Reading side-chain swaps in a minibinder against a biotin-requiring enzyme

A methionine flanked by two prolines marks a loop in the binding site of the target, a biotin-requiring enzyme from Bacteroidia, or possibly one domain of it.

Target sequence: MKKYLITVNEKQYEVEVEEVRATTARAVQTLKSAPKLKTPVTAGNGNGNGKAAAAASGGHKVSAPMPGNVFKVLVAPGDEVKKGQVLLVFEAMKMENDLTSPADGVVREVNAVEGNAIAVGEVLVVVE

The starting binder has 86 residues and three helices: SDEADLLMLIQAFSQFAQLAFEKNAKGKRKSEAQKRSLVDEIEFNADMLRNMAEKAFRDREDLRIVFETITNIMLEEYREKLDALN

Predicted complex (target, then binder):
């Protein structure tokens, strides 16, 4: 756990950040839930995120920046997209948030499903 | 509360960066191109979360500044970790 002390406009904010290691992260995932995370999510996502196709091409993996729920999916495999184009909308922090493409390209995969929960770092769209 | 939402954003960034770093730094030295790609991934995530913070804390510039300050510190820490792997 790291502590940060930040002064803004002569006010101090103390922020504690929990550090998670990959080895211990597996055990911690079930104990430290993000807000509104359901403990038993195994039925909704039958395969792990460890698919081996990750490094094959010069494509871009567009991952969830925080926990939330998919609200709308706006693209399909084969669609051309531009840098900054909205690929899907997800709900987090009681607001709708756009997930945008980091580069121009063609959508290779869409792993997001409307209505499903998403976790930090989950690959939602692959653009190549 | 706004403070709870701020902490959630900071924790999300920290978790994302740690997972990305560990996935890409696992067990072997990385080329400079691989290190750059990792930094770009983490920076892209920080930009998305910064935009979310701008929407969530429109009336709380102090909280937006805290978020930017912390994420910039964390980004530099990860850049230093990558340089140390040489």
């Amino acid at each position: 756990m790291k502590k940060y002390l930040i002064t803004v406009n002569e006010k101090q904010y103390e922020v504690e950040v929990e550090e998670v290691r990959a080895t211990t992260a597996r055990a911690v995932q079930t104990l430290k839930s993000a807000p509104k995370l359901k403990t038993p999510v195994t039925a909704g996502n039958g395969n792990g995120n460890g698919k081996a196709a990750a490094a094959a091409s010069g494509g871009h993996k567009v991952s969830a920046p925080m926990p939330g729920n998919v609200f709308k999916v706006l693209v399909a495999p084969g669609d051309e997209v531009k840098k900054g184009q909205v690929l899907l909308v997800f709900e987090a922090m009681k607001m709708e948030n756009d997930l945008t493409s980091p580069a121009d390209g063609v959508v290779r995969e869409v792993n997001a499903v409307e209505g499903n929960a998403i976790a930090v770092g989950e690959v939602l769209v692959v653009v190549e | 509360s706004d403070e709870a939402d701020l902490l959630m954003l900071i924790q999300a960034f920290s978790q994302f960066a740690q997972l990305a770093f560990e996935k890409n730094a696992k067990g072997k030295r990385k080329s400079e191109a691989q290190k750059r790609s990792l930094v770009d991934e983490i920076e892209f995530n920080a930009d998305m979360l910064r935009n979310m913070a701008e929407k969530a804390f429109r009336d709380r510039e102090d909280l937006r500044i805290v978020f930017e300050t912390i994420t910039n510190i964390m980004l530099e820490e990860y850049r230093e970790k990558l340089d140390a792997l040489n």

That methionine is target M66. All structures are modeled, and the effects on binding are estimates that no experiment has tested. Each mutant is built on the baseline, the best design so far, and compared with it. Swaps always refer to the binder.

Problem: What does F21W/I42M/K81M, one swap per helix, do to the starting design?

Solution: It is predicted to be beneficial and becomes the baseline. None of these positions steadily touches the target before or after, so their contacts do not explain the gain. The pose shifts, bringing binder L19 against target V120 and binder F44 against target S101.

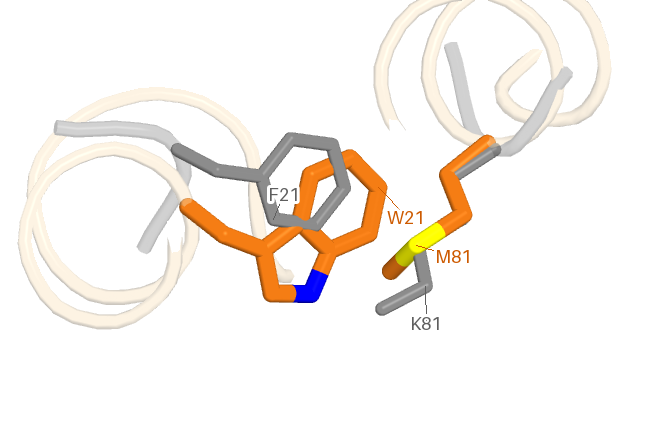
F21W and K81M, with the old binder overlaid on the new pose, show old side chains in gray and new in orange; target residues, blue elsewhere, are too distant to appear. Each close-up shows one of several predicted models, with close polar atoms joined by dashes; a bond that most other predictions lack is treated as absent in the text.

Problem: How does L19K/M52H/M74G fare?

Solution: The mutant is predicted to be strongly deleterious. In the baseline, binder L19 meets target V120, binder M52 meets target M66, F90 and N97, and binder M74 meets target V8 and Y13. No reliable pose emerges afterward, plausibly because every helix loses a hydrophobic contact.

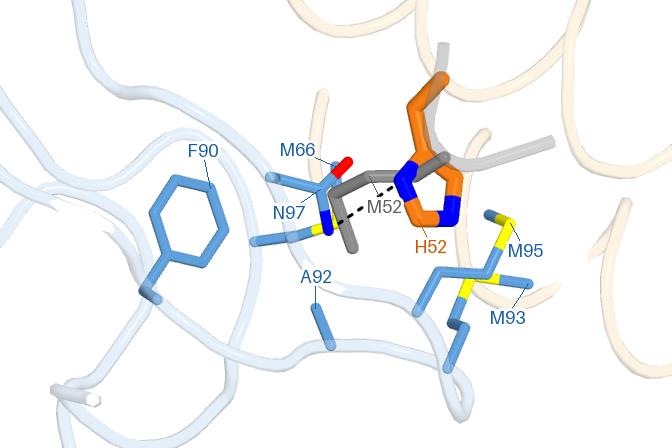
M52H is shown with target M66, F90, M95 and N97.

Problem: What follows from E41F/E61D/I73N in helices 2 and 3?

Solution: The predicted effect is deleterious. Binder F41 settles against target K61 and S63, while binder D61 has no steady partner. As the pose shifts, position 73 leaves target Y13 and Q29 for Y4. Polar asparagine may cover this aromatic surface less well than isoleucine.

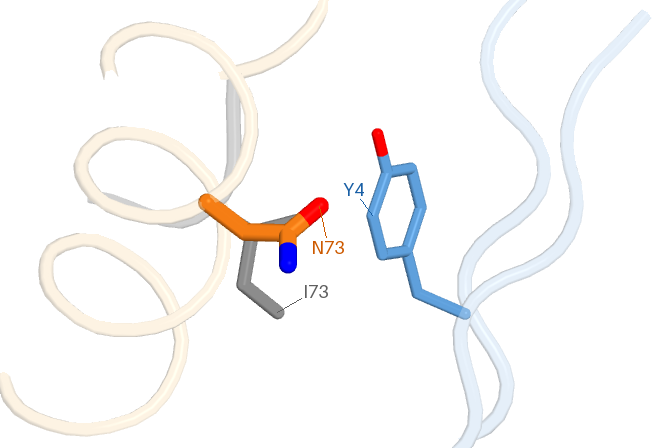
I73N is overlaid on the new pose beside target Y4.

Problem: Does F44Y/M52Q in helix 2 help or hurt?

Solution: It is predicted to be strongly deleterious. Binder Y44 gains hydrogen bonds to target T100, and binder Q52 to target N97 and the A92 backbone, while binder K55 loses its bond to target N97. The new bonds may not repay the cost of pulling polar groups out of water.

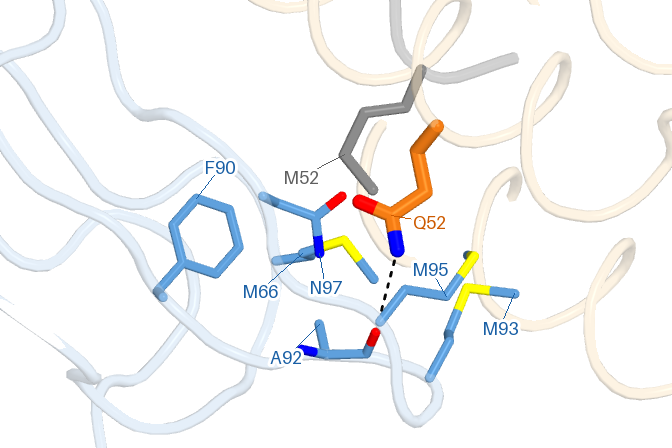
M52Q appears among target M66, A92, M93, M95 and N97.

Problem: What is the effect of A12S/M52F?

Solution: This pair is predicted to be beneficial and is carried forward. Binder S12 touches target M66, as alanine does. Binder F52 keeps methionine's contacts with target M66, F90 and N97 and adds P65 and D98. The ring probably fills this largely hydrophobic patch better, although neither swap is tested alone.

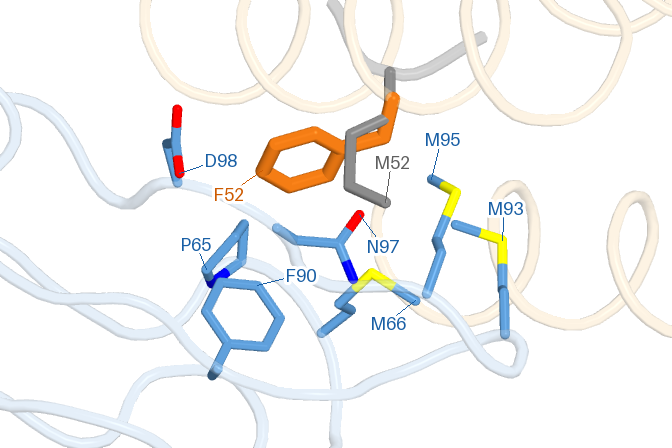
M52F is shown with target P65, M66, F90, N97 and D98.

Problem: How does S12Y/Q15Y/T69H compare with this baseline?

Solution: It is predicted to be deleterious. Binder Y12 reaches beyond target M66 to P67 and V120, and position 15 stays on V120. However, binder M8 and L9 leave target M66, and position 69 loses target V15. The bulky rings may displace helix 1.

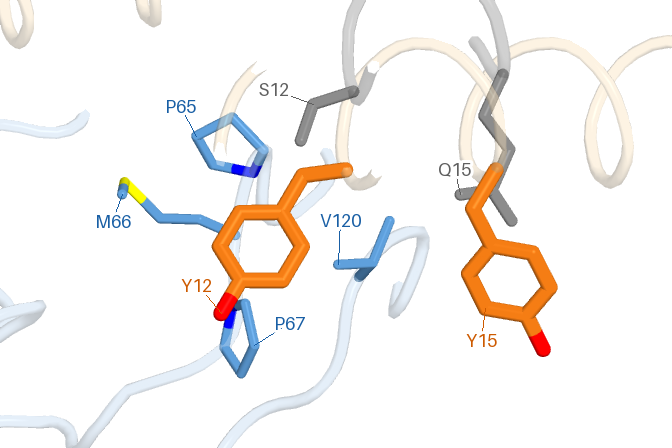
S12Y and Q15Y appear with target P65, M66, P67 and V120.

Problem: What happens with L7I/A56K/E61P?

Solution: A deleterious effect is predicted. Binder positions 7 and 61 have little or no contact either way. Binder A56 touches target M93 and M95, whereas lysine keeps only M95, and the shifted pose takes binder F52 off target F90. A charge may suit these methionines poorly.

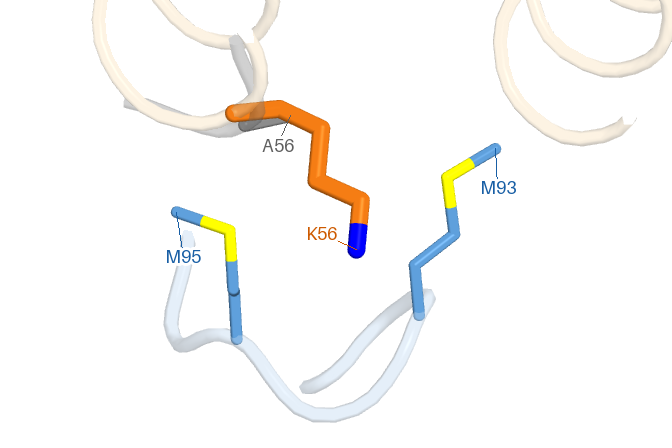
A56K is drawn beside target M93 and M95.

Problem: What does L9H/K23R do in helix 1?

Solution: It is predicted to be strongly deleterious. Binder R23 gains a hydrogen bond to the backbone of target G121, but position 9 keeps only target M66 and loses M93. Binder M8 also leaves target M66. Histidine is probably too polar to replace leucine between methionines.

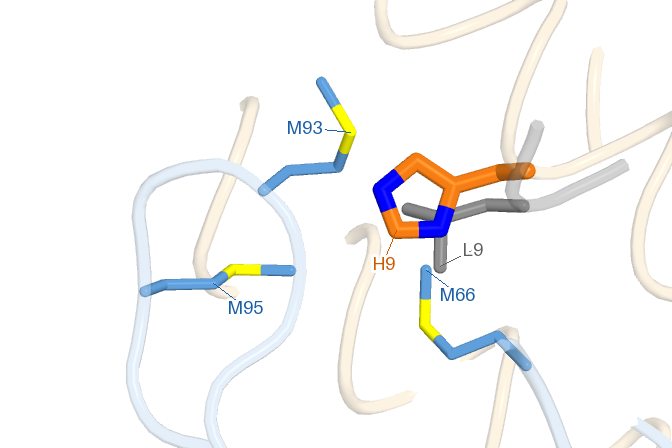
L9H is shown with target M66, M93 and M95.

Problem: How does I10K/E61A turn out?

Solution: The mutant is predicted to be deleterious. Binder position 10 trades packing against target I6 for a hydrogen bond to the T7 backbone, and binder A61 only grazes target Q29. Binder V66 and I70 slip off target V15, suggesting poorer hydrophobic coverage of the strands.

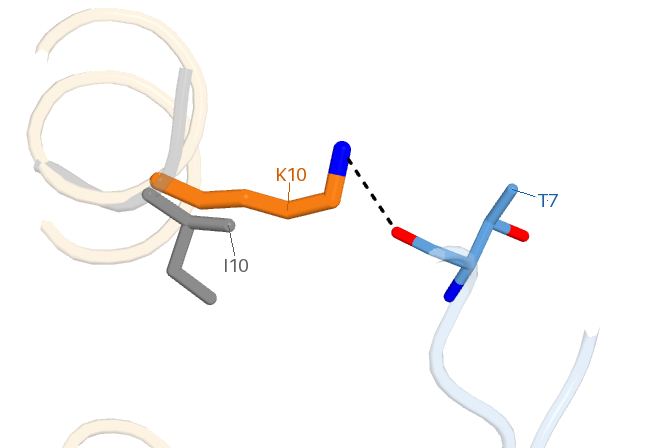
I10K is overlaid on the new pose next to target T7.

Problem: What comes of M8E/S12A, both in helix 1?

Solution: The predicted result is strongly deleterious. The restored binder A12 still touches target M66, but position 8 loses that methionine and retains only target M93. Binder F52 also leaves target F90 and D98. A carboxylate against nonpolar side chains is a plausible cause.

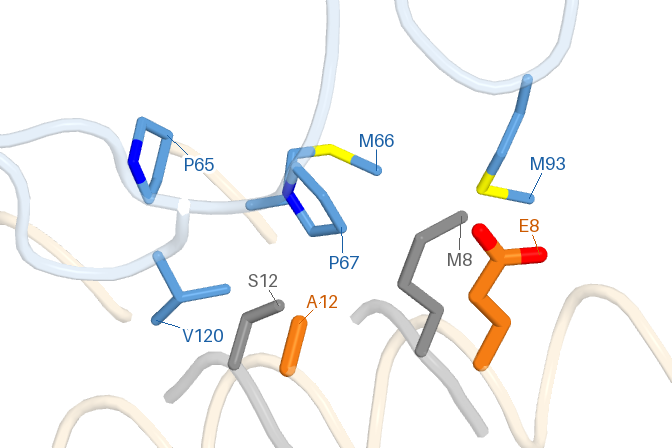
M8E and S12A appear with target P65, M66, P67 and M93.

Problem: Does Q18E/F44R/F52L help or hurt?

Solution: It is predicted to be strongly deleterious. Binder position 18 loses its hydrogen bond to target N9, and position 44 keeps target P102 but loses S101. Binder L52 gains target M95 while giving up P65, F90 and D98. Any of these losses may contribute.

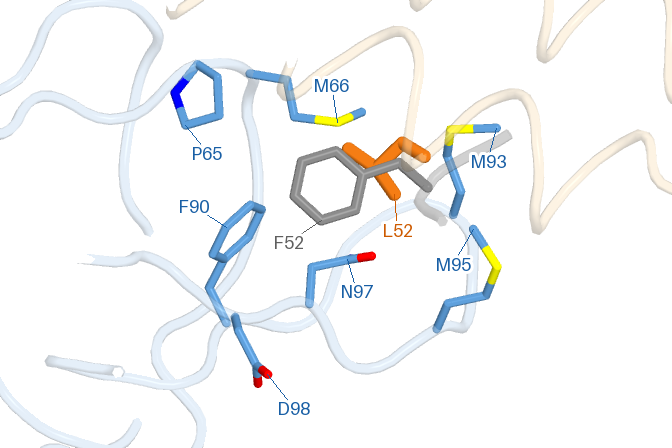
F52L is shown among target P65, M66, F90, M95 and N97.

Problem: What is the effect of Q11E/V39F/E43R?

Solution: These swaps are predicted to be beneficial and join the baseline. Binder position 11 lies against target V8 before and after, while positions 39 and 43 in helix 2 make no steady contact. A shifted pose adds binder I10 against target V8, but the contacts offer little further explanation.

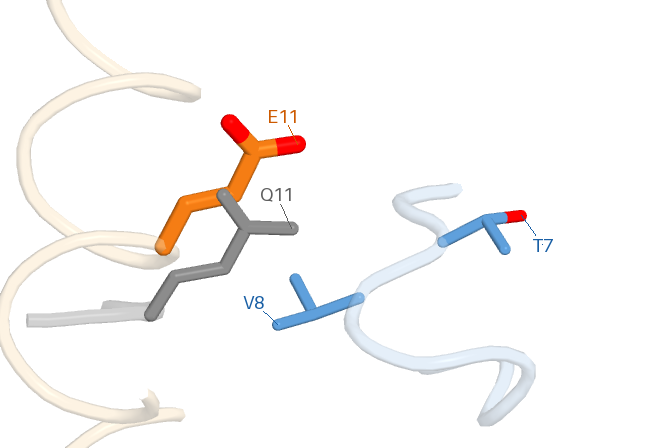
Q11E is drawn beside target T7 and V8.

Problem: How does Q15E/E32K/F52M fare?

Solution: It is predicted to be strongly deleterious. Binder M52 gains target M93 but loses P65 and D98. Binder position 15 stays against target V120, where a charge may be costly, and position 32 remains out of steady contact.

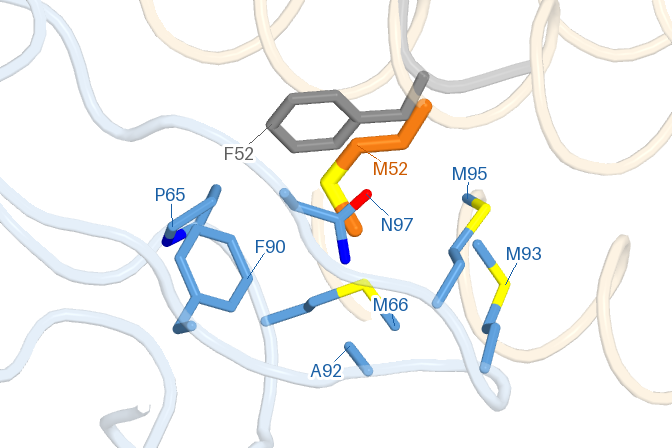
F52M appears with target P65, M66, F90, M93 and N97.

Problem: What about E22D/F52M?

Solution: This mutant is predicted to be deleterious. Binder position 22 has no steady partner in either form. Methionine at 52 again gives up target P65 and D98, and binder A56 loses target M93, supporting the inference that the ring fits better.

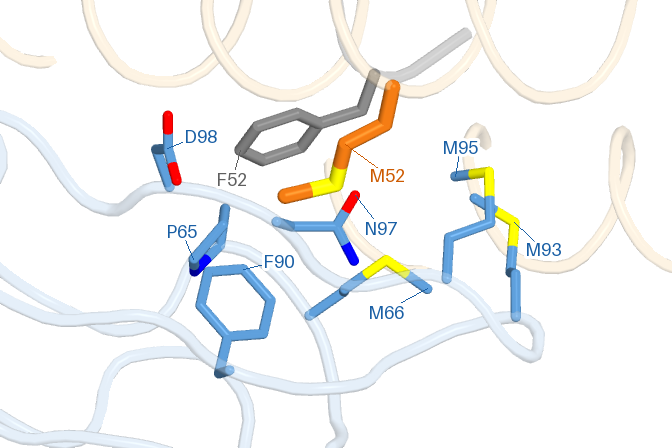
F52M is shown with target P65, M66, F90, M93 and D98.

Problem: What does I10F/I65T/E77F do in helices 1 and 3?

Solution: The prediction is deleterious. Binder F10 keeps target I6 but not V8, binder T65 loses target V17, and binder F77 forfeits the salt bridge to target K11. Neither ring finds a new steady partner to compensate.

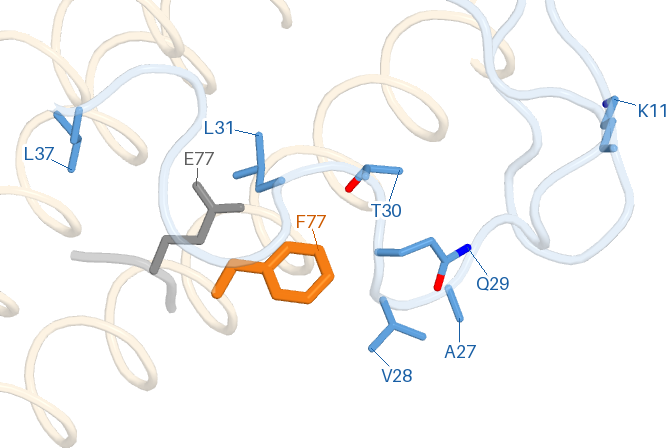
E77F is drawn with target K11, A27, Q29 and L37.

Problem: How does L9M/I10Y/V66M compare with the baseline?

Solution: It is predicted to be strongly deleterious. Binder position 9 loses target M66, position 10 loses target V8, and binder position 66 exchanges target Y4 for V17 while keeping V15. The pose shifts, suggesting that shape matters as well as hydrophobicity.

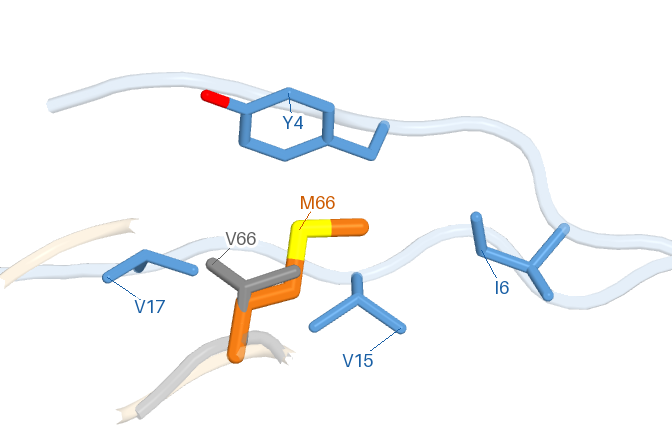
V66M appears among target Y4, I6, V15 and V17.

The best design carries Q11E/A12S/F21W/V39F/I42M/E43R/M52F/K81M. Together these swaps are predicted to be strongly beneficial relative to the start, and the interface is modeled with confidence.

Final sequence: SDEADLLMLIESFSQFAQLAWEKNAKGKRKSEAQKRSLFDEMRFNADMLRNFAEKAFRDREDLRIVFETITNIMLEEYREMLDALN

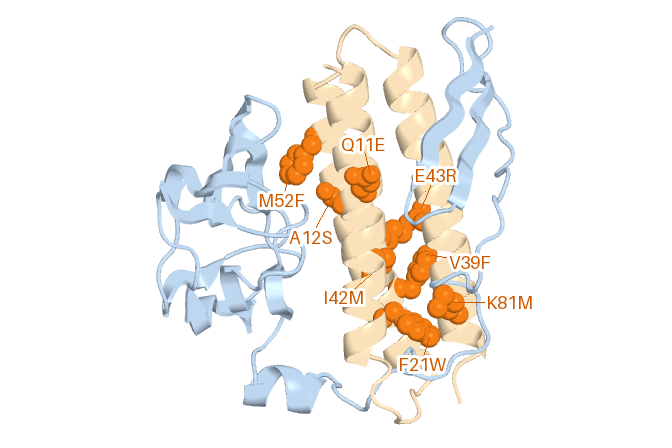
The final complex shows the target in pale blue and the binder in pale orange, with side chains changed from the start as orange spheres.

The predictions favor a largely nonpolar cover over target M66, M93 and M95, supplied by binder M8, L9, L49 and A56, with a small residue at 12. At binder position 52 they favor phenylalanine, spanning target P65, M66, F90, N97 and D98. Binder F16 and L19 cover target V120, and binder F44 lies against target P102.

Along the target strands bearing Y4, I6, V8, Y13, V15 and V17, the models favor the aliphatic binder residues I10, I65, V66, I70, I73 and M74, edged by salt bridges from binder D62 and E77 to target K2 and K11. Because the swaps come in groups, single-position lessons remain inferences. The predictions argue against charges beside the target methionines, bulky rings at binder positions 10 and 12, and trading hydrophobic packing for extra hydrogen bonds.